# Reading a nanobody interface on an Agrobacterium thioredoxin family protein

The target was a thioredoxin family protein from Agrobacterium, possibly a single domain of it. The site took in a beta strand, a neighbouring helix and nearby loops. The binder was a 122-residue nanobody.

Target: MEGRRFAAWQSRFAIVDIAAEWCPFCKVIDDKILADPVIKKFLQKIALIKVDVTAMDASNLALLQHLKADGPPTVFVIDTATGHEVYGTRSVGNFDVPHLAGRLRALAA

Starting nanobody: QVQLQESGGGLVQAGGSLRLSCAASGNTLSTYSVGWYRQAPGKEREFVAGILVIRYTTYADSVKGRFTISRDNAKNTVYLQMNSLKPEDTAVYYCAVGRYVSRWRLEDLDYWGQGTQVTVSS

Here is the predicted structure of the unmutated complex.
Amino acid sequence: MEGRRFAAWQSRFAIVDIAAEWCPFCKVIDDKILADPVIKKFLQKIALIKVDVTAMDASNLALLQHLKADGPPTVFVIDTATGHEVYGTRSVGNFDVPHLAGRLRALAA
Amino acid sequence: QVQLQESGGGLVQAGGSLRLSCAASGNTLSTYSVGWYRQAPGKEREFVAGILVIRYTTYADSVKGRFTISRDNAKNTVYLQMNSLKPEDTAVYYCAVGRYVSRWRLEDLDYWGQGTQVTVSS
């Protein structure tokens, strides 16, 4: 009977990716970092949520202020049961696969 | 694949309250942003309220202070508490979900419910 609850447990964490079309490193994140085999393995169990702030309108700015984010690129992990950011998982600006993988690996520990 | 079912609509006097529910099946809502939209006869479907996975909420100006959106991921359900209802709130209310929603545009939503009628009499 554990199978009826597997989806909720598999979706316990989600990666939030704050991005914009004008953000050069955001393309590196999409095309290289998130596409890396090590990261893709985590994405089998951790959902990816994109927050598009390309417009930088009042709504985008209010959301960024709420998240205490200066802008893209910003990536962090949330606990989907509470909606709260998981401490120590925020990556701002340029980062690479080992950096992100380390953060995701710590969730499994 | 998420199937959404709204409930809680009905007829209510102006000044009254209703609580709408949006129950999901087929997958968990825990990784989806959820929005409520409404469509009155002869009008375009419009955004009412939304709640992101991070629990950040957004409201249309016409409902701020009167409506409250909330989510209960354990029950796989999202609610819209509607207080101080006005005849202008009369519409079919829809819930919808998406993962790439920052501005609550109709095209950003992946799955839609069937709708529930809310009628507010004067």

All structures and outcomes here are a structural model's predictions, unverified by measurement. Numbering runs sequentially along each chain rather than following an antibody scheme. Each variant was made from, and compared with, the best design so far, called the template.

## 1. Position 55

Grafting alanine in place of Arg55, in CDR2, onto the template left its predicted grip about unchanged. The arginine had hydrogen-bonded to the backbone of target Ala81 and rested against Thr82 and Gly83. Alanine made no lasting contact, while binder Arg99 gained one with target Ile49. The arginine's contacts seemed dispensable here, but the template stayed.

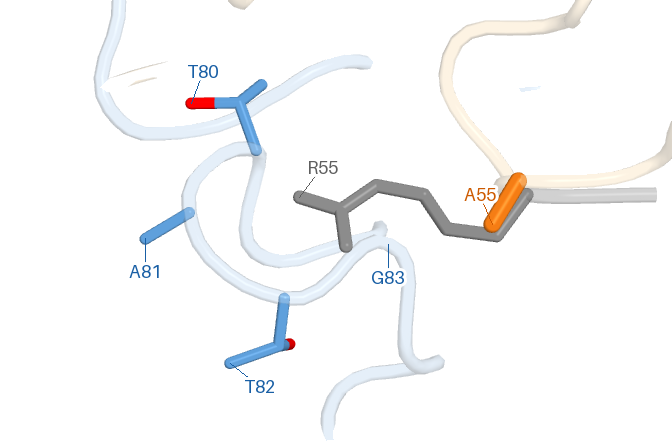
Alanine (orange, new) in place of Arg55 (gray, old), with target Thr80 to Gly83 in blue. Throughout, dashed lines are the polar contacts of just the one model drawn; the text goes by what most predictions agree on, which may be fewer bonds.

## 2. Positions 53 and 55

Phenylalanine in place of both Val53 and Arg55 was a probable impairment, and was dropped. Val53 had nestled against target Ile49 and Ile78. The variant could not be placed reliably, so crowding by the two rings is only a guess.

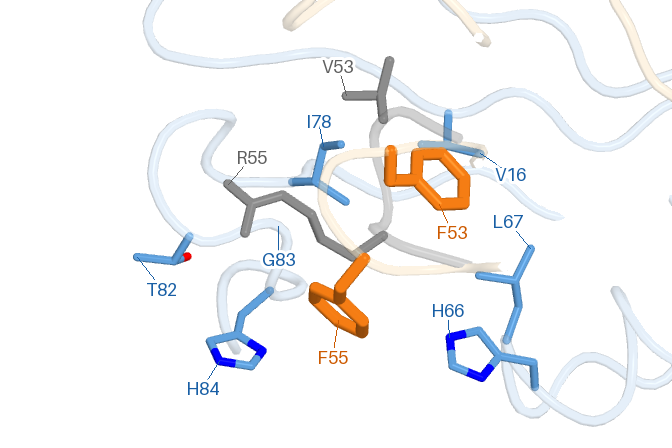
Phenylalanines in place of Val53 and Arg55, near target Val16, Ile78 and Thr82.

## 3. Positions 54 and 55

When glutamine in place of Ile54 and tryptophan in place of Arg55 were modelled, the complex was destabilized, and the template stayed. Ile54 had lain against target Leu67 and Ile78. A polar amide may suit that greasy surface poorly, but the binding geometry was uncertain and tryptophan could equally have been responsible.

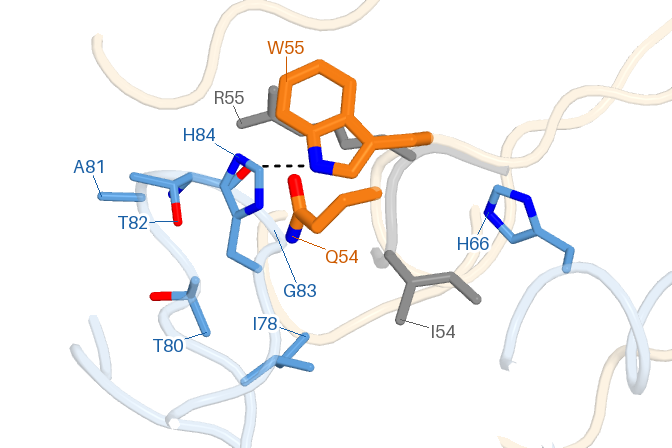
Glutamine in place of Ile54 and tryptophan in place of Arg55, near target His66, Ile78 and Thr82.

## 4. Position 100

Grafting arginine in place of Tyr100, in CDR3, improved the predicted grip, and this variant became the template. Both side chains leaned on target Lys50. Binder Val101 now formed backbone hydrogen bonds with target Lys50 and Asp52, and binder Thr31 reached target Thr80. The gain may have come from CDR3 lying more closely along the target's strand.

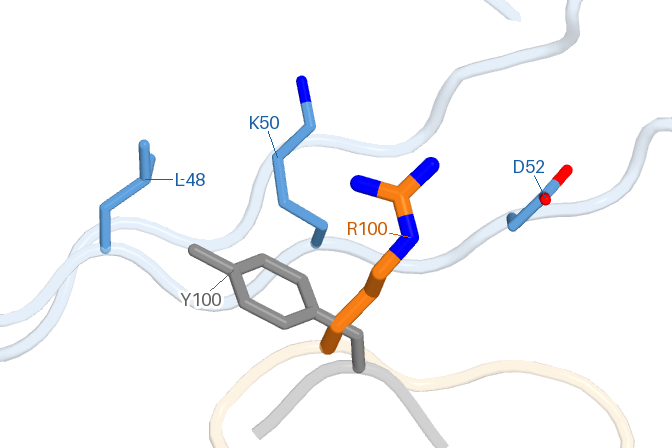
Arginine in place of Tyr100, with target Leu48, Lys50 and Asp52.

## 5. Position 102

Isoleucine in place of Ser102 was a probable impairment, and was not kept. Serine had only grazed target Asp52, whereas isoleucine settled against Val51. However, binder Val101 lost its backbone bond to target Asp52, and binder Arg55 its packing against target Thr82. The branched side chain may have gained hydrophobic contact at the expense of backbone pairing.

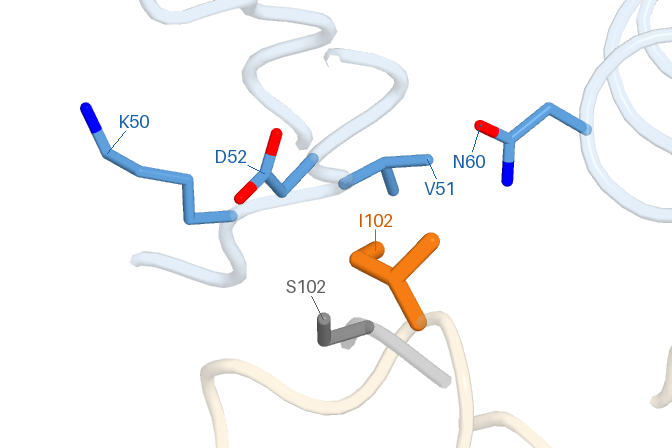
Isoleucine in place of Ser102, with target Lys50, Val51, Asp52 and Asn60.

## 6. Positions 31 and 100

When arginine in place of Thr31 and tyrosine in place of Arg100 were modelled, the complex was destabilized, so neither was kept. In CDR1, the small threonine had fitted among target Ser11, Ala47 and Thr80, where arginine might lack room. No dependable structure emerged, and the second swap also undid the earlier favourable one.

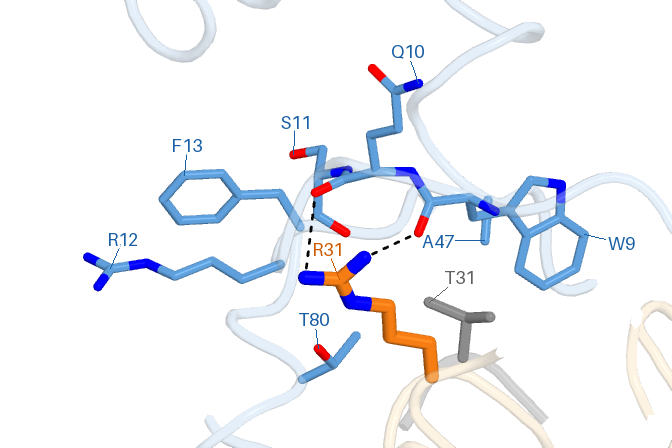
Arginine in place of Thr31, near target Ser11, Ala47 and Thr80.

## 7. Positions 53 and 102

Grafting alanine in place of Val53 and arginine in place of Ser102 greatly loosened the predicted grip, and both were discarded. Alanine would cover less of target Ile49 and Ile78, while arginine would add bulk beside the paired backbone. With the binder's placement unresolved, either or both could have mattered.

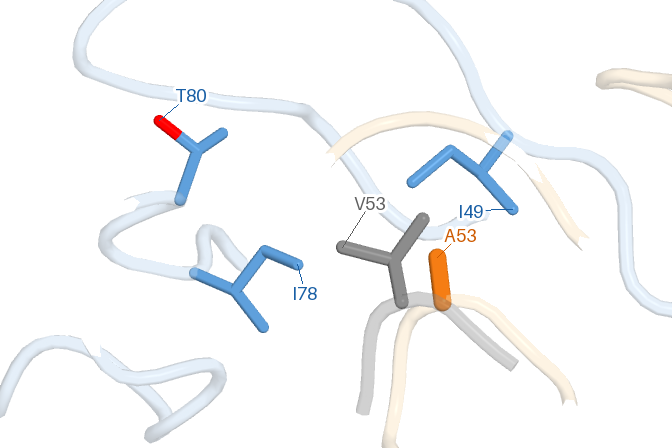
Alanine in place of Val53, with target Ile49, Ile78 and Thr80.

## 8. Positions 55 and 99

Histidine in place of Arg55 with valine in place of Arg99 was probably a large impairment, and the template stayed. Arg55 had bonded to the backbone of target Ala81 and Thr82. Arg99 had touched target Ala47 and paired its backbone with Lys50. Both ends of the interface may have been disturbed, but the model offered no trustworthy arrangement to inspect.

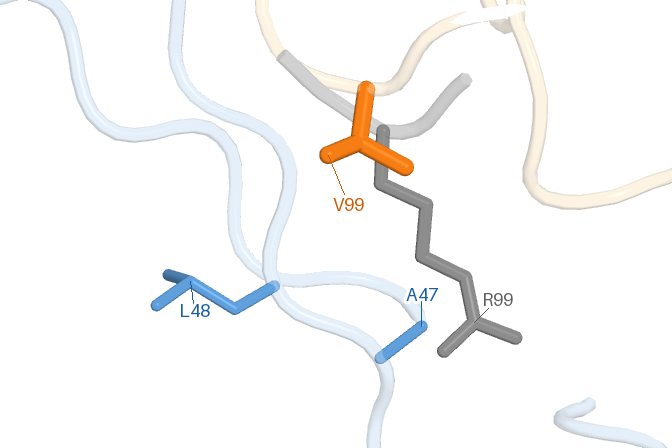
Valine in place of Arg99, beside target Ala47 and Leu48.

## 9. Position 52

When threonine in place of Leu52 was modelled, the complex was destabilized, and leucine was retained. It had rested on Leu63 of the target's helix. The shorter, more polar threonine made no steady contact, and new packing of binder Ser102 against target Asp52 apparently did not compensate.

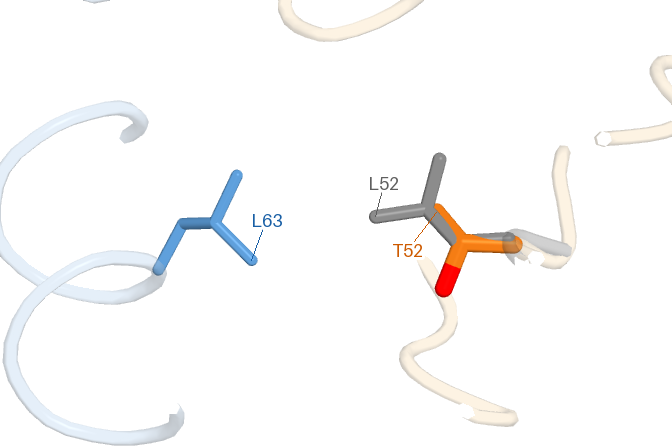
Threonine in place of Leu52, opposite target Leu63.

## 10. Position 56

Grafting glutamine in place of Tyr56 loosened the predicted grip, so tyrosine stayed. Its ring had covered target Leu63 and His66. The variant's orientation was uncertain, but a flexible amide would plausibly replace that broad, flat surface poorly.

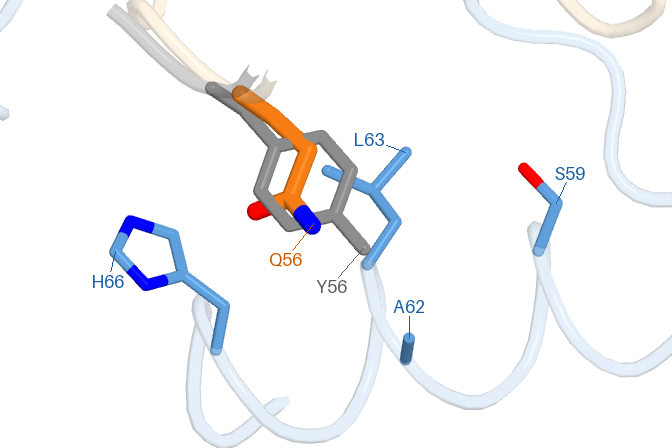
Glutamine in place of Tyr56, with target Ser59, Ala62, Leu63 and His66.

## 11. Positions 53 and 106

Phenylalanine in place of Val53 with proline in place of Leu106 was a probable improvement, giving a new template. The ring kept valine's contacts with target Ile49 and Ile78 and extended to Val16 and Val51, although binder Ile54 lost touch with Ile78. Neither residue at binder position 106 held a target contact. Fuller hydrophobic packing or a stiffer CDR3 could explain the gain.

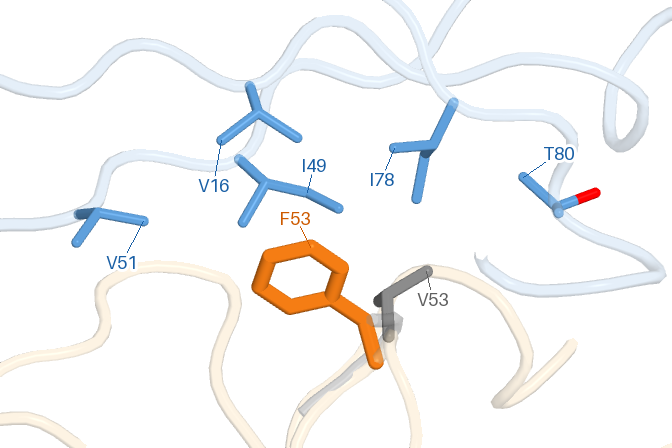
Phenylalanine in place of Val53, among target Val16, Ile49, Val51 and Ile78.

## 12. Positions 100 and 102

When tyrosine in place of Arg100 and glycine in place of Ser102 were modelled, the complex was stabilized, and both were carried forward. Arginine's salt bridge to target Asp52 gave way to a tyrosine hydrogen bond, with the ring lying against target Lys50 and Asp52. Glycine only brushed Asp52, to whose backbone serine had bonded. It may have let the loop accommodate tyrosine, though the two effects could not be separated.

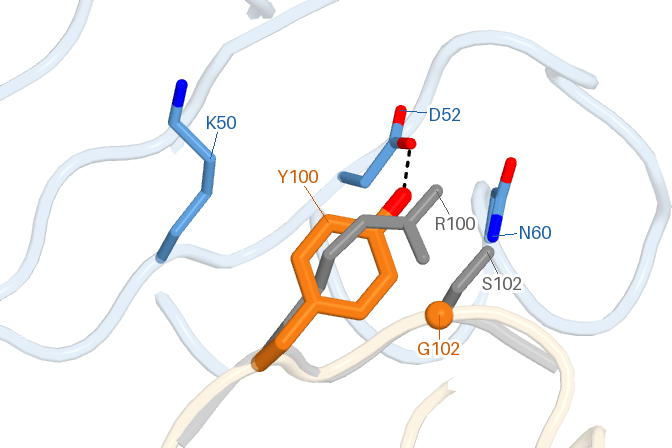
Tyrosine in place of Arg100 and glycine in place of Ser102, with target Lys50, Asp52 and Asn60.

## 13. Positions 30 and 99

Grafting glutamine in place of Ser30 and serine in place of Arg99 loosened the predicted grip, and the template stayed. Ser30 had only skimmed the target, but Arg99 had lain against target Ala47 and Ile49 and paired with the Lys50 backbone. Neither replacement held a contact, and the nanobody shifted. Binder Arg103 gained a salt bridge to target Asp52, seemingly too little to offset the losses.

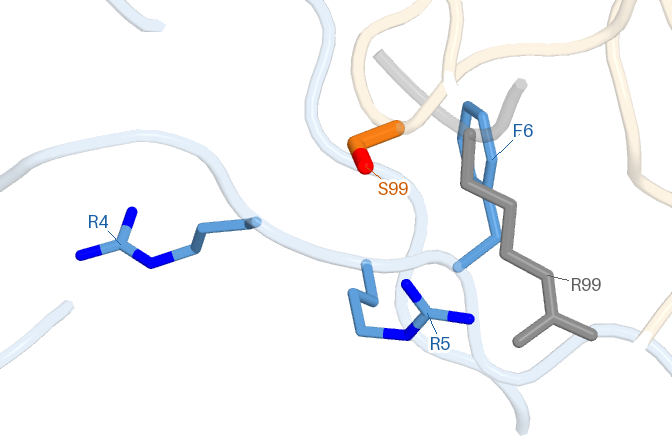
Serine in place of Arg99, with the old binder laid onto the new pose and target Arg4, Arg5 and Phe6 drawn.

## 14. Positions 53 and 57

Valine in place of Phe53 with proline in place of Thr57 was a probable improvement, and became the template. Valine gave up target Val16 but kept Ile49 and Ile78, while binder Arg55 regained backbone-directed hydrogen bonds to target Ala81 and Thr82. Binder position 57 made no steady contact before or after. The smaller side chain, the proline or both may have reseated CDR2.

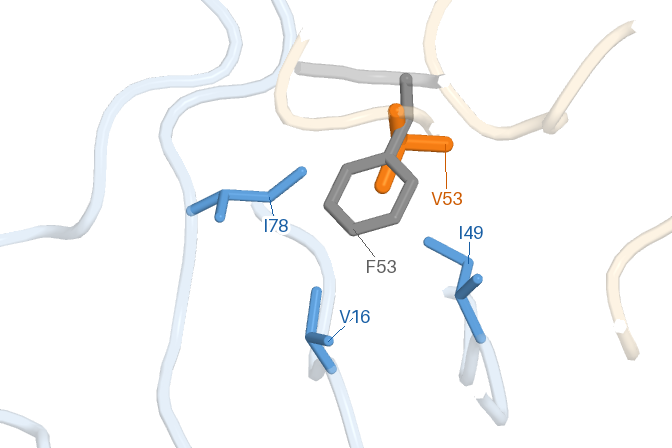
Valine in place of Phe53, with target Val16, Ile49 and Ile78.

## 15. Positions 28 and 55

When isoleucine in place of Thr28 and glycine in place of Arg55 were modelled, the complex was strongly destabilized, and both were dropped. Position 28 traded target Gln10 for Ala8, and glycine lost arginine's hold on the target loop. The nanobody shifted, its N-terminus meeting target Arg5 and Phe6, while binder Val53 left target Ile78 and binder Asn73 lost its bond to target Thr80. Since alanine had been tolerated at 55, glycine's flexibility or the isoleucine may have mattered more than the missing arginine.

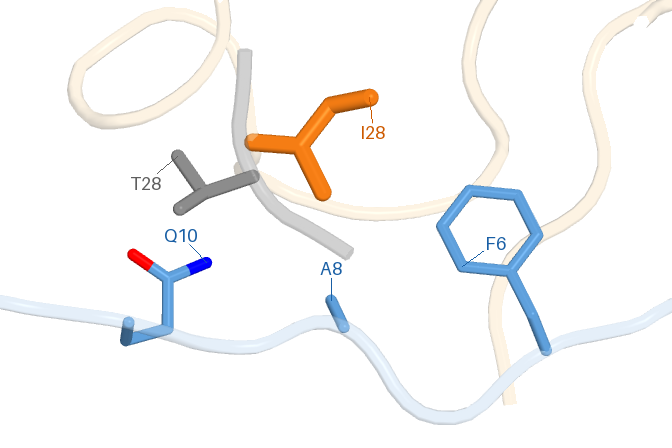
Isoleucine in place of Thr28, with target Phe6, Ala8 and Gln10.

## 16. Positions 31 and 56

Grafting tyrosine in place of Thr31 and isoleucine in place of Tyr56 greatly loosened the predicted grip, and the template stayed. This put a large ring by target Ala47 and Thr80 and removed the one covering target Leu63 and His66. Either could have hurt, and no credible complex was found to distinguish them.

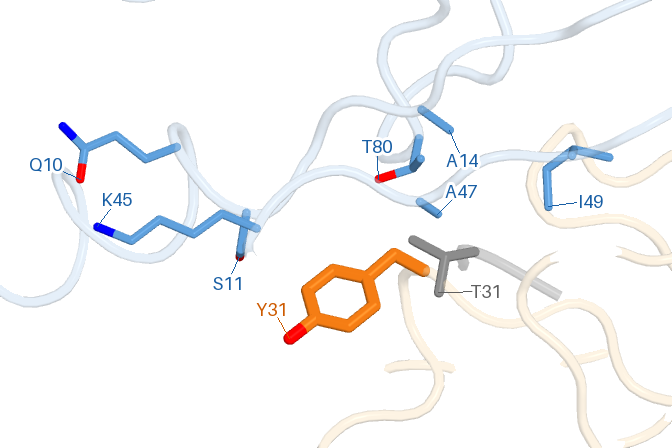
Tyrosine in place of Thr31, near target Ser11, Ala47 and Thr80.

## What this target wants

The best design was variant 14, predicted to bind far better than the start, with a confidently modelled interface. It differed only by Pro57, Gly102 and Pro106. None made substantial target contact, suggesting that they acted through loop shape.

Final nanobody: QVQLQESGGGLVQAGGSLRLSCAASGNTLSTYSVGWYRQAPGKEREFVAGILVIRYPTYADSVKGRFTISRDNAKNTVYLQMNSLKPEDTAVYYCAVGRYVGRWRPEDLDYWGQGTQVTVSS

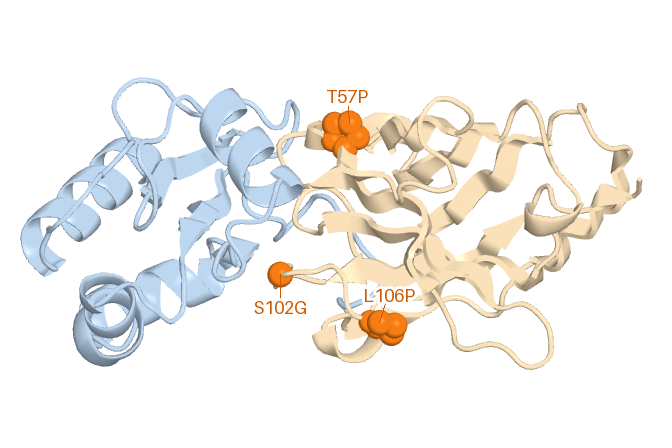
The final complex, with the target pale blue, the binder pale orange and side chains differing from the start as orange spheres.

The predictions favoured a hydrophobic CDR2: Leu52 on target Leu63, valine or phenylalanine at 53 on target Ile49 and Ile78, Ile54 on target Leu67 and Phe76, and aromatic Tyr56 over target Leu63 and His66. Smaller polar replacements at 52 and 56 each weakened predicted binding. Binder Arg55 and framework Asn73 bonded to the target's Thr80–Thr82 loop, although alanine could stand in at 55 in the starting design.

In CDR3, the predictions favoured backbone pairing of Arg99 and Val101 with the target strand at Lys50 and Asp52. Position 100 suited arginine alongside Ser102, or tyrosine alongside Gly102. They argued against bulk at 102 and, on the weaker evidence of paired swaps, against enlarging Thr31 or replacing Arg99.